# Varying a minibinder against a Bacillota exonuclease domain-containing protein

Our target was an exonuclease domain-containing protein from Bacillota: MYDSHIFLDFEMNPIPREFTEARQMARAEIVEIGAVKLDQDYNLIDRYSRFVKPQYAPIHKRITQLTGITDADVANAEPFAEAIAAFGEWIGGGRTRIYSWSRTDQNQLFDESWLNEVELPAPLEGRWMDFQDVYTRLIGLSGANSLSLKHALGAAACTFEGEAHRAVHDAENSATLLKLVKEGRLKEQAGAVWQALHPEKHTGSSLGENSALKAYLERLEK

We began with this 66-residue minibinder: MLTFRELFRMFRRFMRERGSRSVAKAIEYYRAFRALYRARYADDDDEDGEARYARALERLRRLLAR

Predicted structure:
């Protein structure tokens, strides 16, 4: 049983190639932390959005083009150690489950913790739920191809709200999918897309209980 | 299994106490520790995950014995 659910997302800036030793540990630095806090019914109760000051390079032009994040945005931000400590305080106490769209965010945070010799707050050093993996398997698309958040929202007949690639907006849109899945409303919401992924059969077969699908839905509760 | 914090503290202590070592050796040790925490916190608690952790732990043990 969890007291709250945190869906997080990071935006990142590449570490330049000349930092060969650092790049053996982390290829990028977090420059934006975005997250939403959900209650026990998966309703949004708080948002978190903070920039993080990079130590290796100014914001790369491609990152600004993708995310809108500029050098001015991060100029007065706290560095990694302070930013992660503050994020841990915002997560708060109680039994919390952490979610991200992919395992990339957890790997980045763990690698960057080691690069900077910063101990993580307790809520962040545990097991996270890779919701991209869970959702992709749920809709029958598991395999080598990674499902983007935009395509995942489209498969659920949802539109992306806010600006793509801003961390808090990505986190909130991901949490919308999490709530639909937990409420068992994905089929109802998805309509024709769901039918294309799970074709109807007229031979008396129901959309029968799938042991793997049932197990995934139950993992979301644990 | 060792927690992320335990692995983090072991690596820092090991690197402080190791004496002179090449950059290549330091990276080799880091990668061994990373394999452990990535296996520990993967979202696959099945038999394959336990086997990956055991292999990573044995690899680290051999490196530390040198």

The site centred on a target helix bearing Phe110, Asp111 and Trp114. Around it lay Gln24 and Met25 from another helix, and loop residues including Glu117, Glu119, Glu125 and Arg127. The binder faced this surface mainly with its first two helices.

All structures and binding effects here were computed, not measured. Each candidate was made from the best design so far, which we'll call the parent, and compared with it.

## 1. Ile27 to Leu and Phe33 to Tyr

In the binder's second helix, Ile27 rested on target Gln24, and Phe33 on target Trp114. Introducing leucine and tyrosine together lowered the predicted affinity, so the parent stayed. No reliable bound arrangement emerged, leaving us unable to explain the loss or blame either mutation.

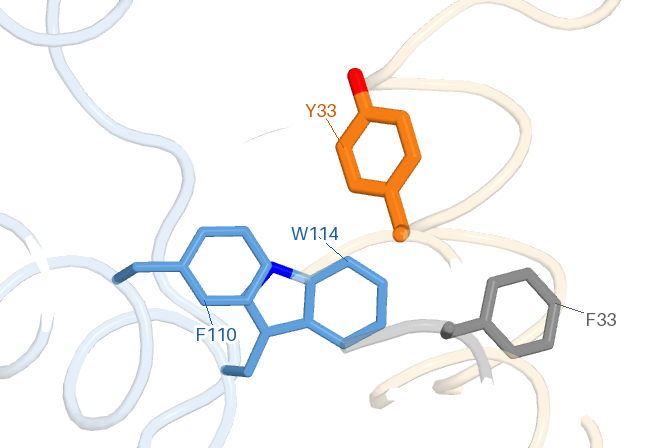
Phe33 to Tyr near target Phe110 and Trp114, with the old side chain gray, the new one orange and target residues blue. Each close-up shows one of several predicted models, with close polar atoms joined by dashes; some don't hold up in repeat predictions, and the text doesn't count them.

## 2. Phe11 to Tyr

Phe11, in the binder's first helix, lay against target Trp114. With tyrosine in place, the binder was predicted to bind better, and this candidate became the parent. The new ring met the same tryptophan and showed no new hydrogen bond, so the contacts don't explain the gain.

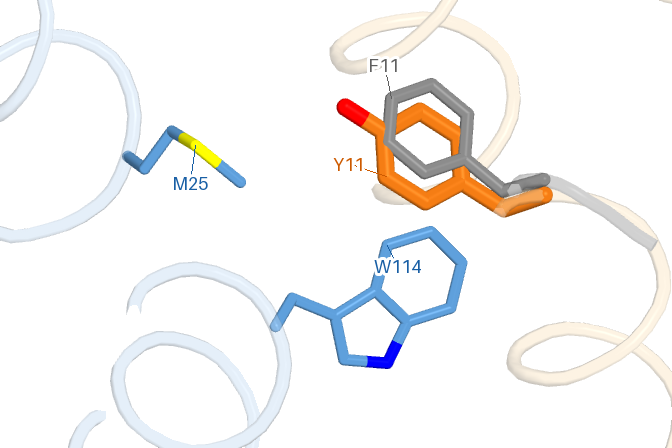
Phe11 to Tyr, with target Met25 and Trp114.

## 3. Phe8 to Met

A turn earlier, binder Phe8 spanned target Trp114, Glu117, Val118 and Glu119. Methionine here was a large setback for modelled binding. It touched only Trp114, and the salt bridges from binder Arg5 and Arg9 disappeared. The flexible chain may have held the helix less securely against the acidic loop.

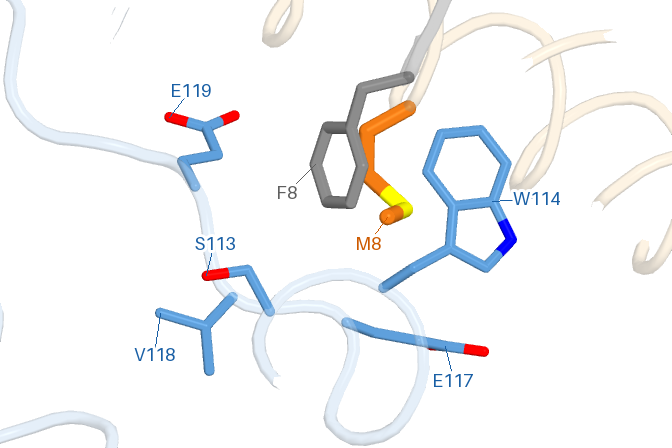
Phe8 to Met, with target Trp114, Glu117, Val118 and Glu119.

## 4. Phe8 to Tyr and Arg34 to Thr

Binder Phe8 linked target Trp114 with that loop, while Arg34, in the second helix, only grazed target Gln24 and Asp111. This variant was a much weaker predicted binder than the parent. It docked differently: Tyr8 hydrogen-bonded to the backbone of target Met25, and both new residues touched Trp114. Those contacts apparently couldn't replace the original fit, though we can't separate the two mutations.

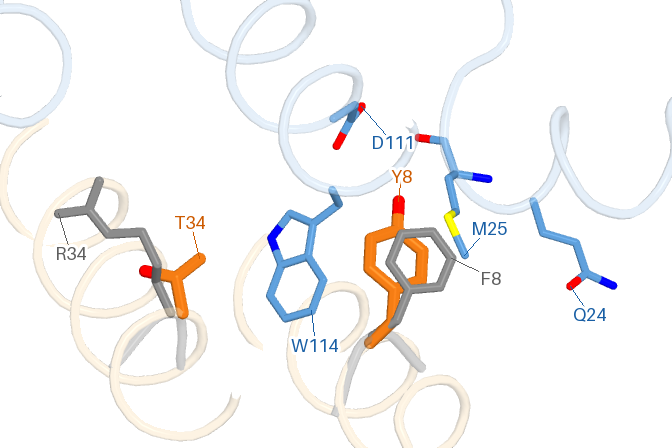
Phe8 to Tyr and Arg34 to Thr, with the old binder overlaid on the new pose beside target Gln24, Met25, Asp111 and Trp114.

## 5. Phe8 to Leu and Gly49 to Arg

Here the same binder Phe8 changed along with Gly49, a third-helix residue with no lasting target contact. On this prediction, the pair would make binding much stronger, and both mutations were carried forward.

Leu8 kept hold of target Trp114 and Glu117, while Arg49 settled against target Arg127. You might expect repulsion, but the flat ends of arginines can stack, and binder Asp46, salt-bridged to Arg127, may have offset the charge. This candidate alone couldn't divide the credit.

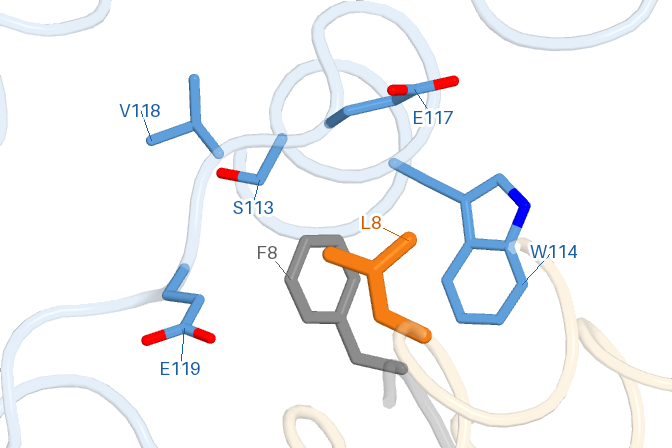
Phe8 to Leu, with target Trp114, Glu117, Val118 and Glu119.

## 6. Phe4 to Ala

Phe4, early in the binder's first helix, nestled among target Phe110, Ser113, Trp114, Leu120 and Glu125. Introducing alanine sharply lowered the computed affinity. Ala4 reached only Phe110, and binder Leu7 lost Trp114. A methyl group probably left most of this largely hydrophobic hollow empty.

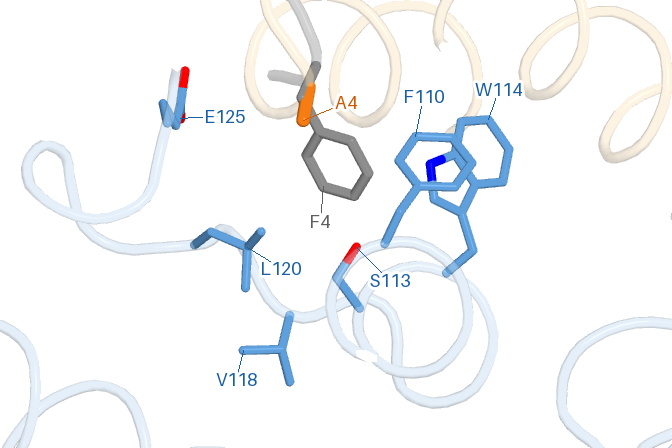
Phe4 to Ala, with target Phe110, Ser113, Trp114, Leu120 and Glu125.

## 7. Arg49 to Gly

Binder Arg49 lay alongside target Arg127. With glycine restored and Leu8 retained, the binder was expected to bind far worse. Position 49 lost its contact, and binder Asp44 lost its backbone hydrogen bond to Arg127. This isolated Arg49 as a contributor, perhaps through direct contact, perhaps because arginine supports a helix better than glycine does.

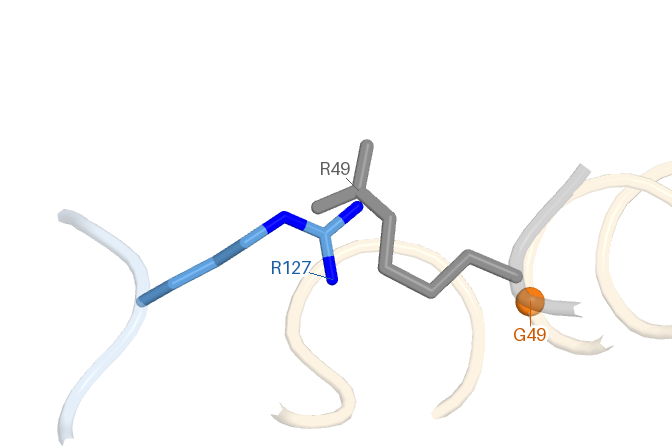
Arg49 to Gly, with target Arg127.

## 8. Arg34 to Asn and Asp43 to Thr

Binder Arg34 skimmed target Gln24 and Asp111. Asp43, in a binder loop, touched target Met129 and hydrogen-bonded to the backbone of Asp130. Together, these mutations were a major setback for predicted binding.

Asn34 gained hydrogen bonds to target Asp111 and Trp114, but Thr43 merely brushed Arg127. The binder shifted, and its Phe4 left target Phe110, Ser113 and Leu120. That displacement likely outweighed the new bonds, whichever mutation caused it.

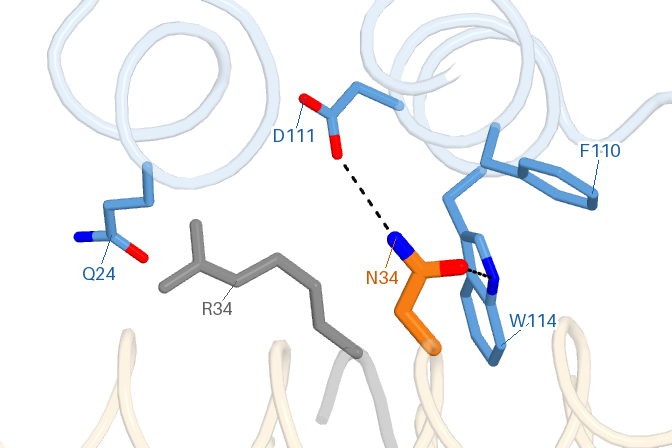
Arg34 to Asn, with target Gln24, Phe110, Asp111 and Trp114.

## 9. Phe4 to Trp and Tyr11 to Phe

Binder Phe4 filled the hollow beside target Phe110, and binder Tyr11 leaned on target Trp114. This variant was computed to be a far weaker binder than the parent, and it couldn't be placed with confidence. Tryptophan may have been too bulky, but the candidate also undid the favorable mutation at position 11.

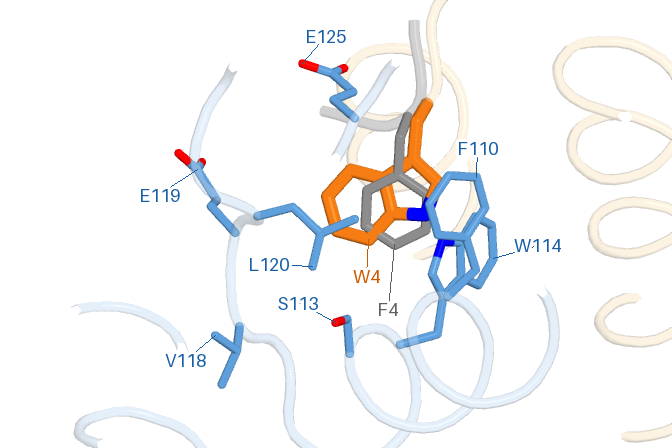
Phe4 to Trp, with target Phe110, Trp114, Leu120 and Glu125.

## 10. Thr3 to Arg

Thr3, just before the binder's first helix, had only glancing contact with target Glu125. By the prediction, arginine would make binding much weaker. A positive charge near a glutamate sounds attractive, but there was no trustworthy bound structure, so the cause remained unclear.

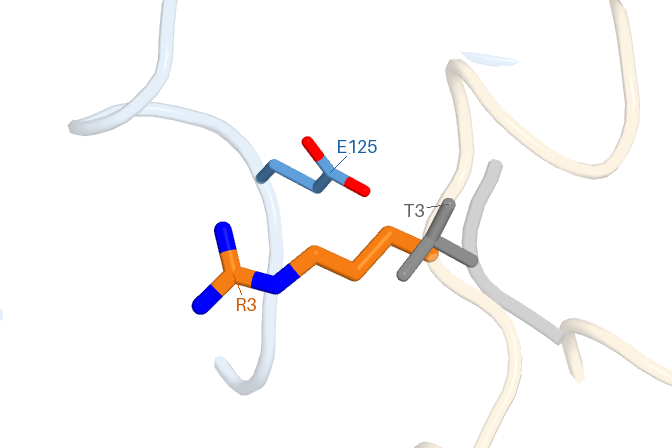
Thr3 to Arg, with target Glu125.

## 11. Arg40 to Ala

Arg40, late in the binder's second helix, scarcely reached target Arg127. Introducing alanine greatly lowered the modelled affinity. Ala40 was just as marginal, but elsewhere binder Arg12 lost its salt bridge to target Glu117, and binder Tyr41 its backbone bond to target Gln106. Although binder Arg5 gained contacts, these losses suggested an indirect role for Arg40 in positioning the helices.

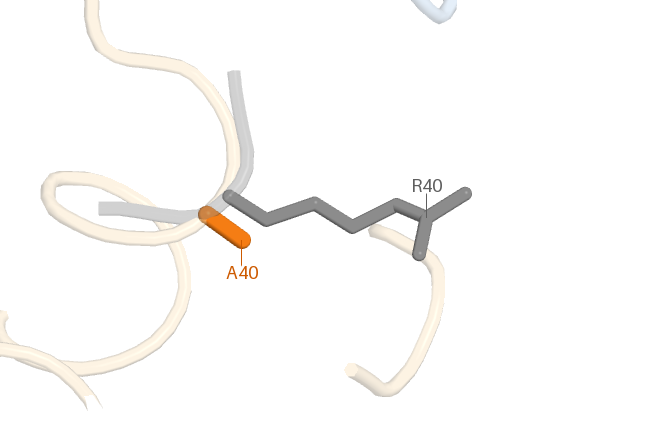
Arg40 to Ala, with no target residue near enough to draw.

## 12. Tyr30 to Phe

Tyr30, in the binder's second helix, pressed against target Met25 and Trp114 and hydrogen-bonded to the Met25 backbone. With phenylalanine in place, predicted binding was about the same, and the parent kept its tyrosine. Phe30 lost the bond but touched both residues, so the ring seemed to matter more than the hydroxyl.

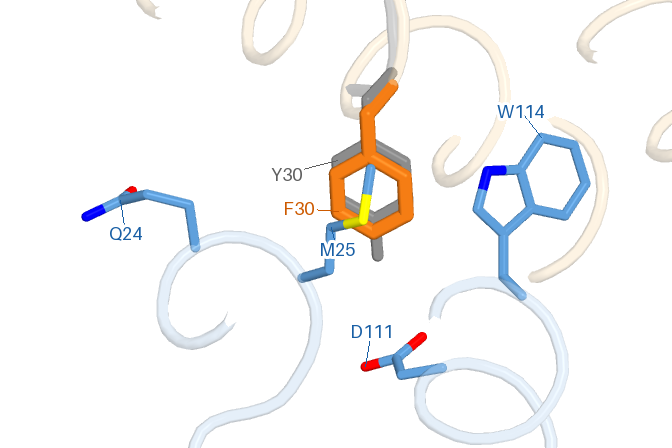
Tyr30 to Phe, with target Gln24, Met25, Asp111 and Trp114.

## 13. Tyr11 to Phe and Tyr37 to Gln

Both binder tyrosines met target Trp114, and Tyr37, in the second helix, also touched Phe110 and hydrogen-bonded to Asp111. The double mutation was a severe setback for computed binding. Phe11 stayed on Trp114, but Gln37 retained only Phe110. Losing that ring and its bond plausibly added to the cost of reversing position 11.

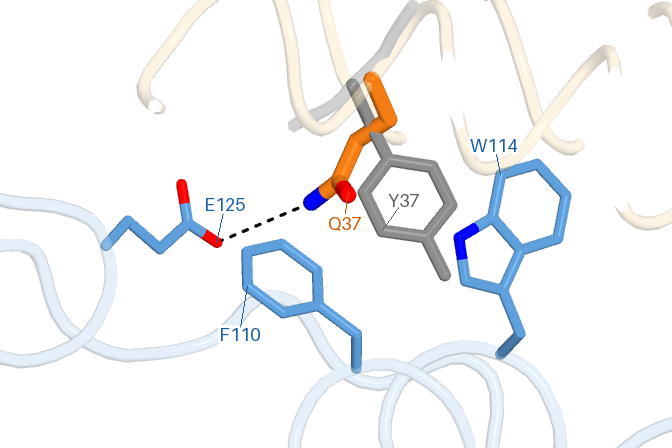
Tyr37 to Gln, with the old binder overlaid on the new pose beside target Phe110, Trp114 and Glu125.

## 14. Leu8 to Val

Binder Leu8 sat against target Trp114 and Glu117. The valine variant was a weaker predicted binder than the parent. Val8 kept Trp114 but missed Glu117, as methionine had. Valine's shorter reach and poorer fit in helices may both have counted.

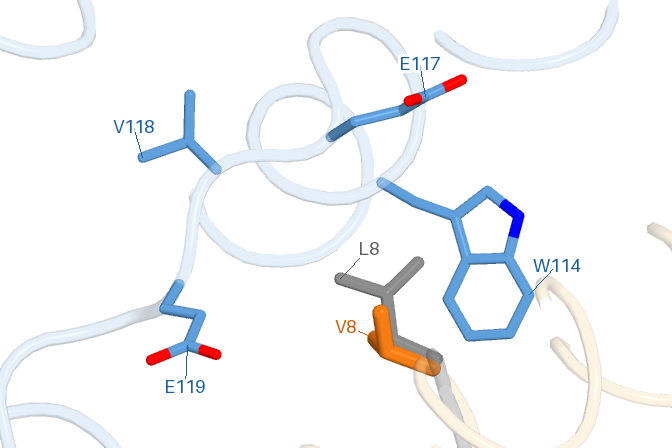
Leu8 to Val, with target Trp114, Glu117, Val118 and Glu119.

## 15. Ile27 to Ser and Tyr37 to Val

Binder Ile27 touched target Gln24, while binder Tyr37 engaged target Phe110, Asp111 and Trp114. On this prediction, the two mutations would make binding far weaker. Ser27 still met Gln24, and Val37 both aromatic rings, but valine couldn't bond to Asp111, and binder Arg31 lost its bond to Gln24. Either mutation could have been responsible.

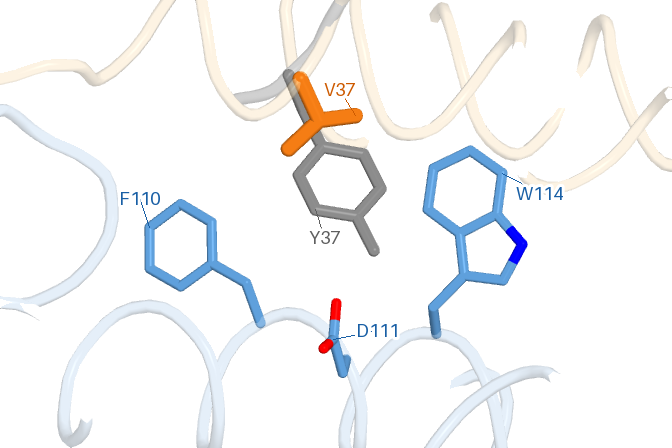
Tyr37 to Val, with target Phe110, Asp111 and Trp114.

## What this target wants from a binder

The best design was candidate 5, carrying Phe8 to Leu, Phe11 to Tyr and Gly49 to Arg. It was predicted to bind far better than the start, with a confidently modelled interface.

Here is its sequence: MLTFRELLRMYRRFMRERGSRSVAKAIEYYRAFRALYRARYADDDDEDREARYARALERLRRLLAR

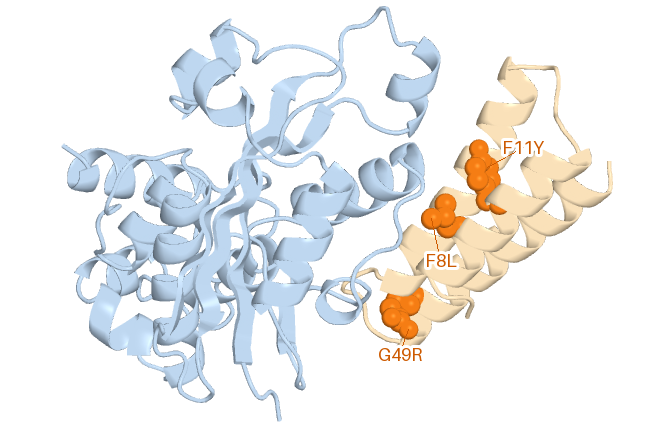
The whole final complex, with the target pale blue, the binder pale orange and side chains that differ from the start as orange spheres.

The predictions favored surrounding target Trp114 with hydrophobic and aromatic side chains. On the binder's first helix, that meant phenylalanine at 4, tyrosine at 11 and a residue at 8, such as leucine, that also reached target Glu117. On the second, position 30 accepted tyrosine or phenylalanine, and Tyr37 looked worth keeping for its ring and its bond to target Asp111, though it never changed alone. Near target Arg127, arginine was favored at binder positions 40 and 49 despite the like charge.

They argued against shrinking binder Phe4, placing methionine or valine at 8, or putting arginine at 3. They also disfavored combinations that gained hydrogen bonds while moving the binder out of its original seat.